Tuning a nanobody against PTS sugar transporter subunit IIA

The starting design was a nanobody of 112 residues, seated against a mostly helical face of its target, PTS sugar transporter subunit IIA. All structures and effects on binding were computed, not measured.

Target sequence: MLNDWLNADHIQLCDQVTDWQEAVTLSAQPLLQRGVITADYLTAIFQQHQALGPYYVLAPGIAMPHARPEEGAKALGLSLLKINQGVHFQSEDNDPVFVVVMLSAPDSSSHIDMISQLACSAAGDFA

Starting nanobody: EVQLVESGGGLVQAGGSLRLSCVASGIAVSTRPLAWYRQPPGNERDWVATIIRTRLFYADSVKGRFTVSRDNAKNTLYLQMNSLEPEDTATYYCWDPRGQIWGQGTLVTVSS

Folding the sequences together gives this model.
């Protein structure tokens, strides 16, 4: 399932980023380029992080930013960003983050399914 | 308060060139992820380009023709548009994703 959603063109490597906002913005670029998400989707992620904290940092070293489908997800898609030096996402238990996986699903059932599969993979493969 | 002000739009013939400016205040262009979007008449806003630190990203439709740059001393982001086509006709906006701030836009009209 993850291989079905992730394209080699959606994988980025970098040594460092300034902050979590830069990391999220950078991870969004492949999805923006293909019309998978809108600018509003990125705005929604920032607003929810500011209001709720890093709700999408669910495993050590891994962030999985996402918003609700109606907030700007146009199609199903994933991107992966590897940050060699890591960056802090304000998570008490899971910082620093070295891998950012941005999620997009155009409906709620695909959204829940994608998050569940990534959470299972993160617990097994990235731990 | 973050403000973004676009300028440099106008009428240009197909095949021509135009340089758009986005003057920022309240943020430093040198350190902030910024993007260009455009809205063709009667259509939704389309992504054009993004600059993040030293990395540049372009929509396939403009790759090779448009170039993003910045002048840190003037706190300005630029969009150099070459080989313009009628399909490039749109209002062009700069956008600060972190601040969630759009500029007011500048109209570019490409005549055939």

Residues are numbered sequentially along each chain, not by an antibody scheme. The binder's CDR2 loop lay across target E22, T25, L26 and Q29. Its CDR3 loop reached target D19, Q21, T25, A39 and L42, and its framework rested on target L32, Q33 and A39. Each candidate was made by mutating the best design so far.

1. The first mutation was P to S at position 33, in CDR1, where proline had rested against target E22. Grafting it onto the starting design improved the predicted grip, and it was kept. Serine only grazed target E22 and T25, so the gain may have come from relieving crowding or freeing the backbone from proline's ring.

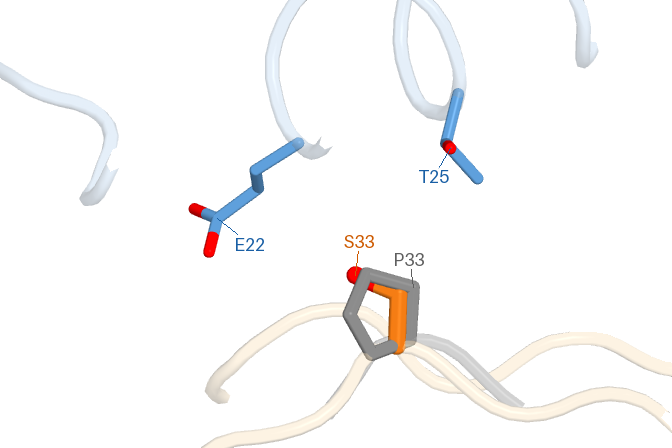
P to S at position 33, with the old side chain in gray, the new one in orange and target E22 and T25 in blue. Throughout, dashed lines are the polar contacts of just the one model drawn; the description keeps to bonds found in a majority of the models.

2. This candidate carried I to V at position 52, in CDR2, where isoleucine had contacted target E22, T25, L26 and Q29. It was predicted to underperform the best design so far and was dropped. Valine, one carbon shorter, held on to E22 and L26 but lost T25 and Q29, suggesting that isoleucine's reach along the helix was useful.

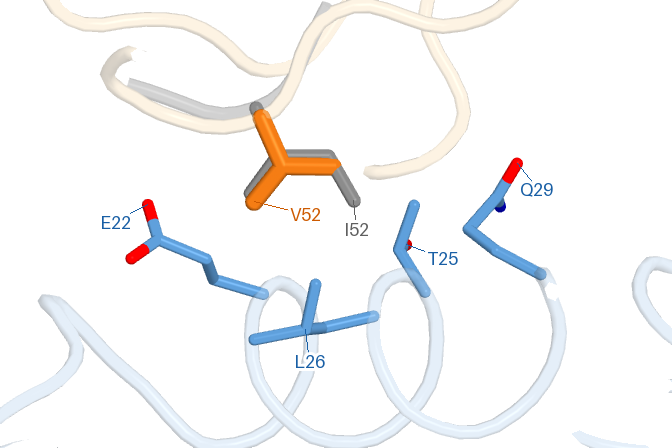
I to V at position 52, with target E22, T25, L26 and Q29.

3. Two CDR1 mutations came together: A to L at position 28 and S to P at position 33. Alanine had made no lasting contact, and serine had brushed target E22 and T25. Calculations indicated that the pair disfavored complex formation, and neither was kept. Leucine found no steady partner, while proline returned to E22. Undoing the first mutation was the likely cost, although leucine was not tested alone.

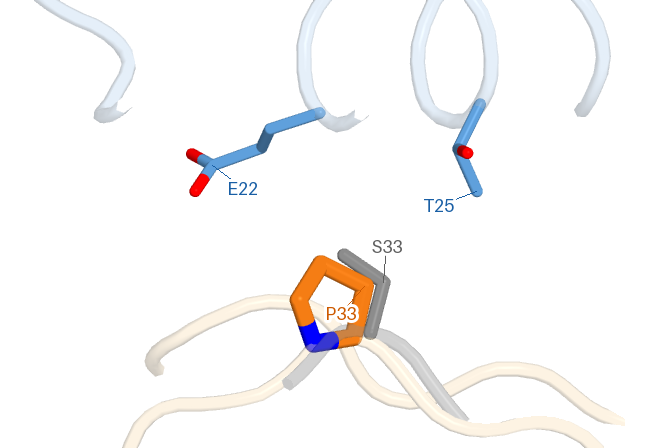
S to P at position 33, beside target E22 and T25.

4. The mutation S to F at position 33 replaced the same serine, lying lightly on target E22 and T25. It loosened the modelled grip, so serine stayed. Phenylalanine pressed against target Q21, E22 and T25, yet more contact did not make a better design. As with proline, the result suggested a preference here for a small, polar side chain.

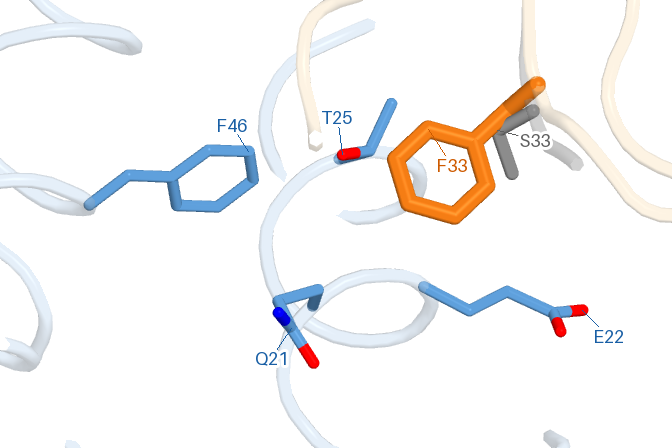
S to F at position 33, with target Q21, E22, T25 and F46.

5. This candidate combined I to W at position 52 with F to Y at position 57, both in CDR2. Isoleucine had spanned target E22, T25, L26 and Q29, and phenylalanine had covered L26 and Q29. The candidate roughly matched the best design so far in predicted binding and was not adopted. Tryptophan contacted E22 and L26 and hydrogen-bonded to E22, while tyrosine contacted Q29 and hydrogen-bonded to target Q12. Binder R53 moved its hydrogen bond from target T18 to the Q16 backbone, and binder P97 gained target T25. The new interactions may have offset the lost packing.

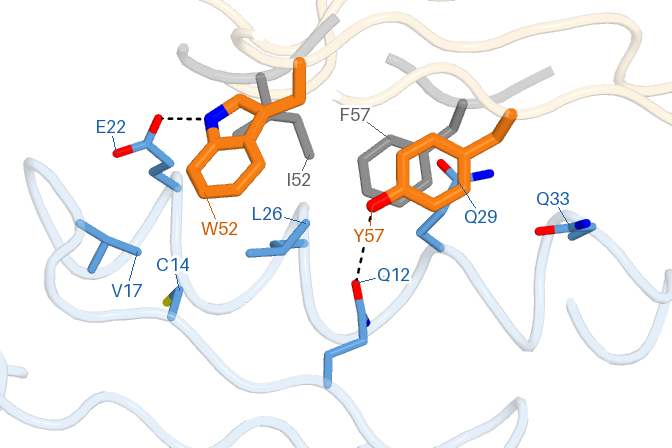
I to W at position 52 and F to Y at position 57, with target residues including Q12, E22, L26 and Q29.

6. Next came L to T at position 56, in CDR2, and P to I at position 97, in CDR3. Leucine had lacked a steady contact, and proline had leaned on target F46. Complex formation was computed to be less favorable, and both were discarded. Threonine stayed out of the interface and isoleucine touched target T25 and F46, but binder I52, R98 and Q100 lost contacts with target Q29, Q21 and Q50, respectively. Removing proline may have reshaped CDR3, though the two effects were not separated.

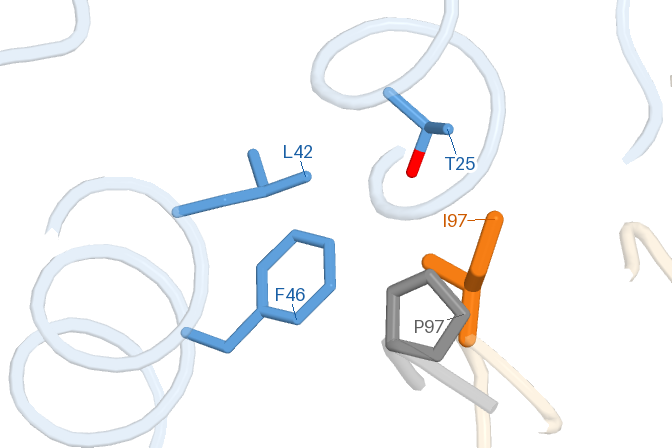
P to I at position 97, near target T25, L42 and F46.

7. The mutation R to I at position 98, in CDR3, replaced an arginine that had formed a salt bridge with target D19 and lain against Q21. It greatly improved the predicted grip and was carried forward. Isoleucine gave up the salt bridge, kept Q21 and reached target F46. Covering that aromatic ring with a compact side chain was probably worth more than the charge pair, for which water competes.

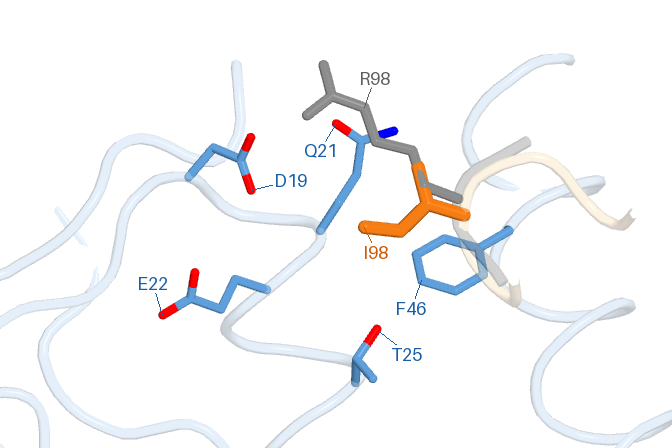
R to I at position 98, with target D19, Q21, E22, T25 and F46.

8. This candidate carried Q to N at position 100, in CDR3. Glutamine had touched target T43 and Q47 and hydrogen-bonded to Q47 and Q50. The binder was predicted to perform about as well as the best design so far, and glutamine was retained. The shorter asparagine contacted only T43, forming a hydrogen bond there that perhaps compensated for those it lost.

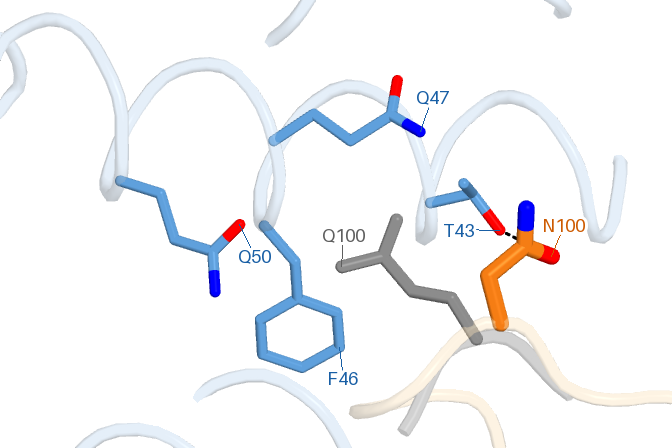
Q to N at position 100, with target T43, F46, Q47 and Q50.

9. Here T to V at position 50, in CDR2, accompanied I to T at position 98. Binder T50 had rested on target Q29 and hydrogen-bonded to it, while I98 had contacted target Q21 and F46. Calculations indicated that the pair strongly disfavored complex formation, and it was rejected. The binder could not be placed reliably, so its new contacts were unknown. Losing the hydroxyl at 50, the nonpolar bulk at 98, or both could have been responsible.

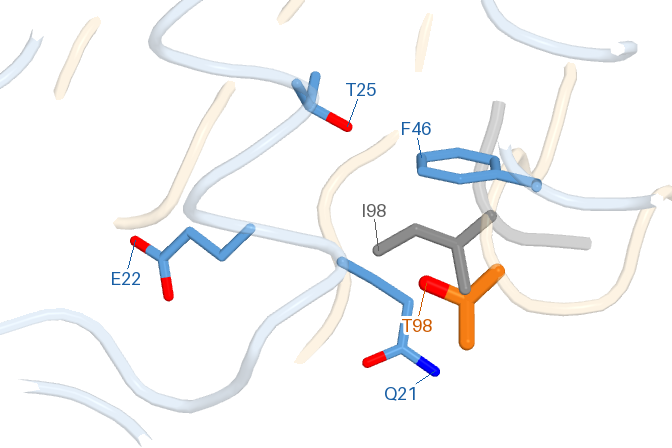
I to T at position 98, with target Q21, E22, T25 and F46.

10. This candidate joined Y to I at position 58, in CDR2, with I to H at position 98. Tyrosine had no persistent contact at this stage, and isoleucine had lain against target Q21 and F46. Grafting both onto the best design so far tightened its modelled grip, and both were kept. Histidine contacted target Q21, E22 and F46 and hydrogen-bonded to T25 and the Q21 backbone. Binder Q100 also gained target F46, while binder I58 had no steady partner. Histidine's ring plausibly suited this partly polar, partly aromatic site, but the gain could not be assigned to either mutation alone.

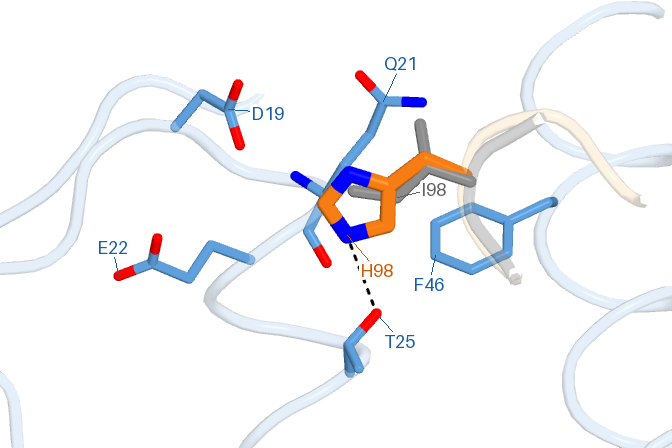
I to H at position 98, with target D19, Q21, E22, T25 and F46.

11. The next pair was R to S at position 32, in CDR1, and H to R at position 98. Binder R32 had made no lasting contact, whereas histidine had engaged target Q21, E22, T25 and F46. This binder was expected to underperform the best design so far and was set aside. Serine remained unengaged, and the new arginine formed a salt bridge with target D19 and touched Q21. Elsewhere, the binder gained contacts with target Q12, L32 and Q33 and lost some with L26, T43 and Q47. The missing histidine interactions were one possible cause.

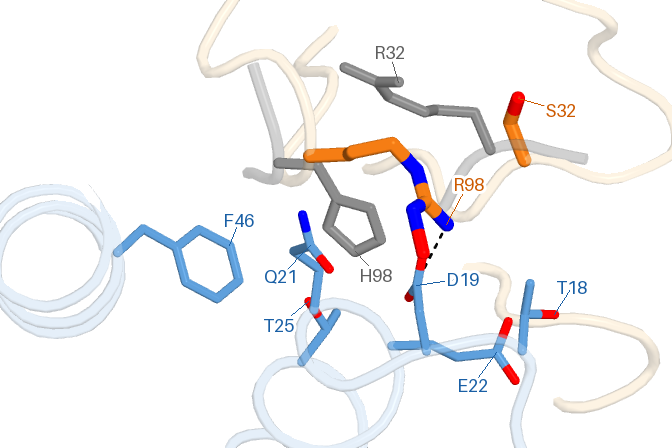
H to R at position 98 and R to S at position 32, with target T18, D19, Q21, E22, T25 and F46.

12. The mutation H to R at position 98 was then made alone, replacing the ring that lay among target Q21, E22, T25 and F46. In the calculations it disfavored complex formation, so histidine stayed. Arginine again paired with target D19 and touched Q21, and binder R55 left target L26. This mutation was thus enough to incur a penalty, probably because the salt bridge could not replace histidine's packing and hydrogen bonds.

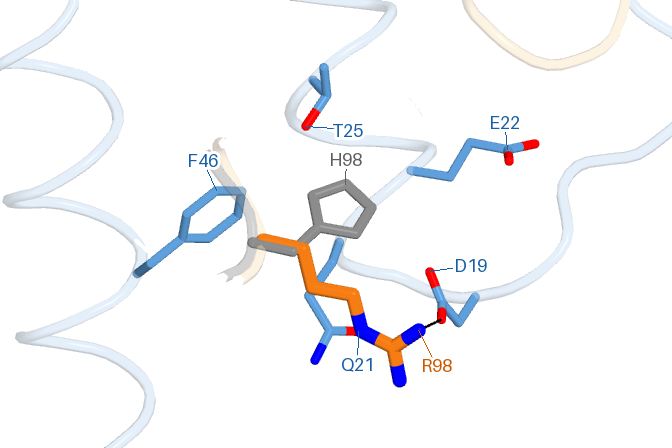
H to R at position 98, with target D19, Q21, E22, T25 and F46.

13. The mutation F to L at position 57 replaced the ring lying on target L26 and Q29. It sharply loosened the predicted grip and was discarded. No dependable bound arrangement emerged. Since tyrosine had been tolerated in candidate 5, albeit with a second mutation, this position may need a broad aromatic face.

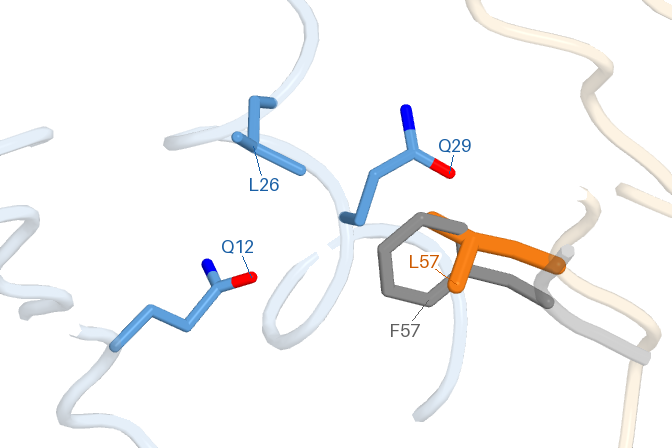
F to L at position 57, near target Q12, L26 and Q29.

14. This candidate carried R to W at position 55, in CDR2, where arginine had leaned on target L26. Its computed binding was about level with the best design so far, and arginine was retained. Tryptophan kept L26 and added target C14, but the extra nonpolar contact apparently offered little net benefit.

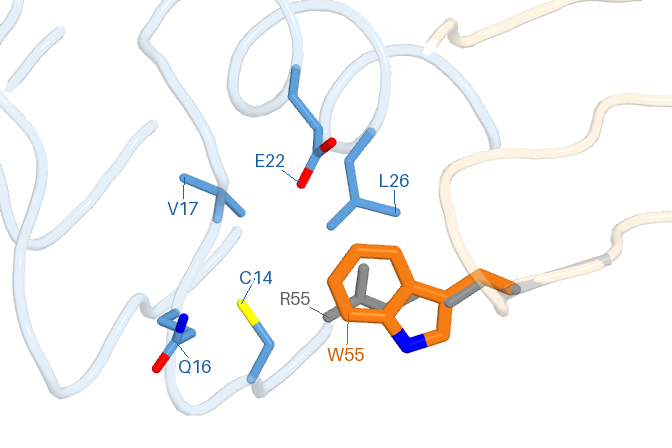
R to W at position 55, with target C14, Q16, V17, E22 and L26.

15. Next was H to Y at position 98, where histidine had contacted target Q21, E22, T25 and F46. Calculations indicated less favorable complex formation, and it was not kept. Tyrosine touched target W20, Q21 and F46 and hydrogen-bonded to Q21, but lacked the bonds to T25 and the Q21 backbone. Binder Q100 shifted its packing from target F46 to Q47. The larger ring probably put its polar group too far out to reproduce histidine's bonds.

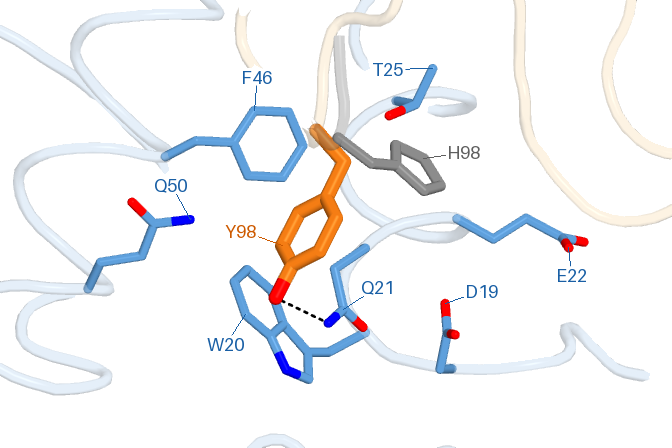
H to Y at position 98, with target residues including W20, Q21, T25 and F46.

16. The mutation I to G at position 52 removed the side chain spanning target E22, T25, L26 and Q29. The modelled grip became far weaker, and isoleucine stayed. The complex was too uncertain for contacts to be read. Glycine presumably left a gap against the helix and may also have made CDR2 more flexible.

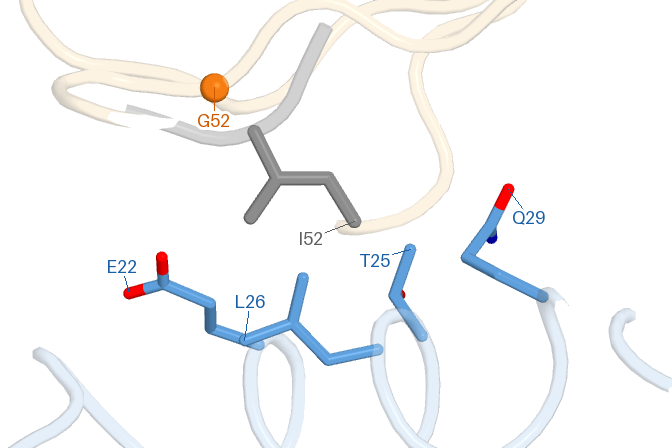
I to G at position 52, with target E22, T25, L26 and Q29.

17. This candidate paired I to L at position 52 with R to L at position 53. Isoleucine had covered target E22, T25, L26 and Q29, and arginine had lain against E22 in a salt bridge. The binder was predicted to fall far short of the best design so far and was rejected. Binder L52 reached only target E22 and L26, and binder L53 only target T18. Binder H98 lost its hydrogen bonds and its contact with target E22. Altered shape and lost charge may both have contributed.

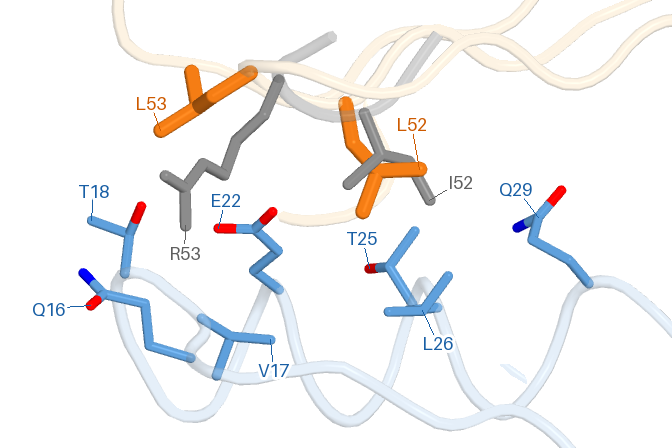
I to L at position 52 and R to L at position 53, with target residues including T18, E22, T25, L26 and Q29.

18. Here R to N at position 55 accompanied P to V at position 97. Arginine had rested on target L26, and proline had skimmed target T25, L42 and F46. By calculation the pair disfavored complex formation, and neither was kept. Asparagine made no stable contact, while valine met target Q21 and T25. Binder H98 lost its hydrogen bonds and its packing against target F46. As in candidate 6, proline may have been positioning its neighbors, although it was never replaced alone.

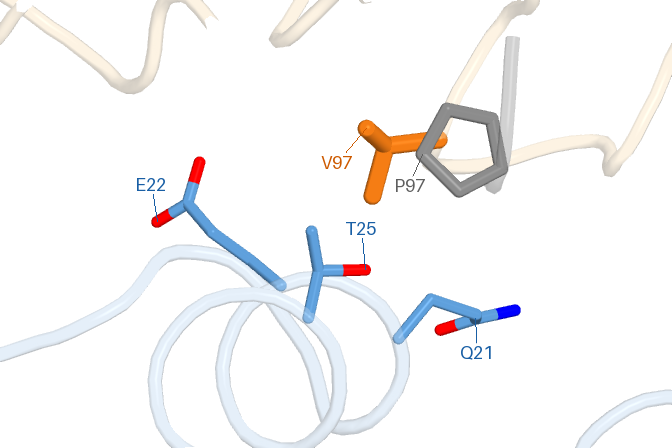
P to V at position 97, with the old binder laid onto the new pose beside target Q21, E22 and T25.

The best design overall was candidate 10, which carried P to S at position 33, Y to I at position 58 and R to H at position 98. It was predicted to bind far better than the starting design, and its interface was modelled with confidence.

Final nanobody: EVQLVESGGGLVQAGGSLRLSCVASGIAVSTRSLAWYRQPPGNERDWVATIIRTRLFIADSVKGRFTVSRDNAKNTLYLQMNSLEPEDTATYYCWDPHGQIWGQGTLVTVSS

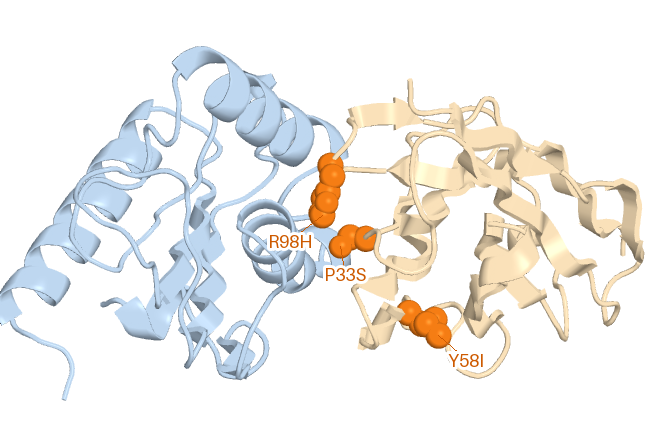
The whole final complex, with the target in pale blue, the binder in pale orange and side chains that differ from the start as orange spheres.

Against this target, the predictions favored a CDR2 fitted closely to the helix bearing E22, T25, L26 and Q29. That meant isoleucine at binder position 52 and an aromatic ring at 57. A hydroxyl at 50 for target Q29 and a positive charge at 53 for target E22 also appeared useful, though each was changed only in a pair. In CDR3, they favored a medium-sized side chain at 98 that reached target F46, with histidine adding hydrogen bonds in the best design. Serine was preferred at 33, either amide served at 100, and arginine or tryptophan served at 55. Binder Y37, W47, W95 and W102 completed the interface but were never varied.

The predictions argued against proline or a bulky ring at 33, a shorter side chain at 52, leucine at 57, arginine or tyrosine at 98 and, less certainly, replacing proline at 97. They rewarded side chains whose size and polarity matched the local surface more consistently than those that simply touched more of it.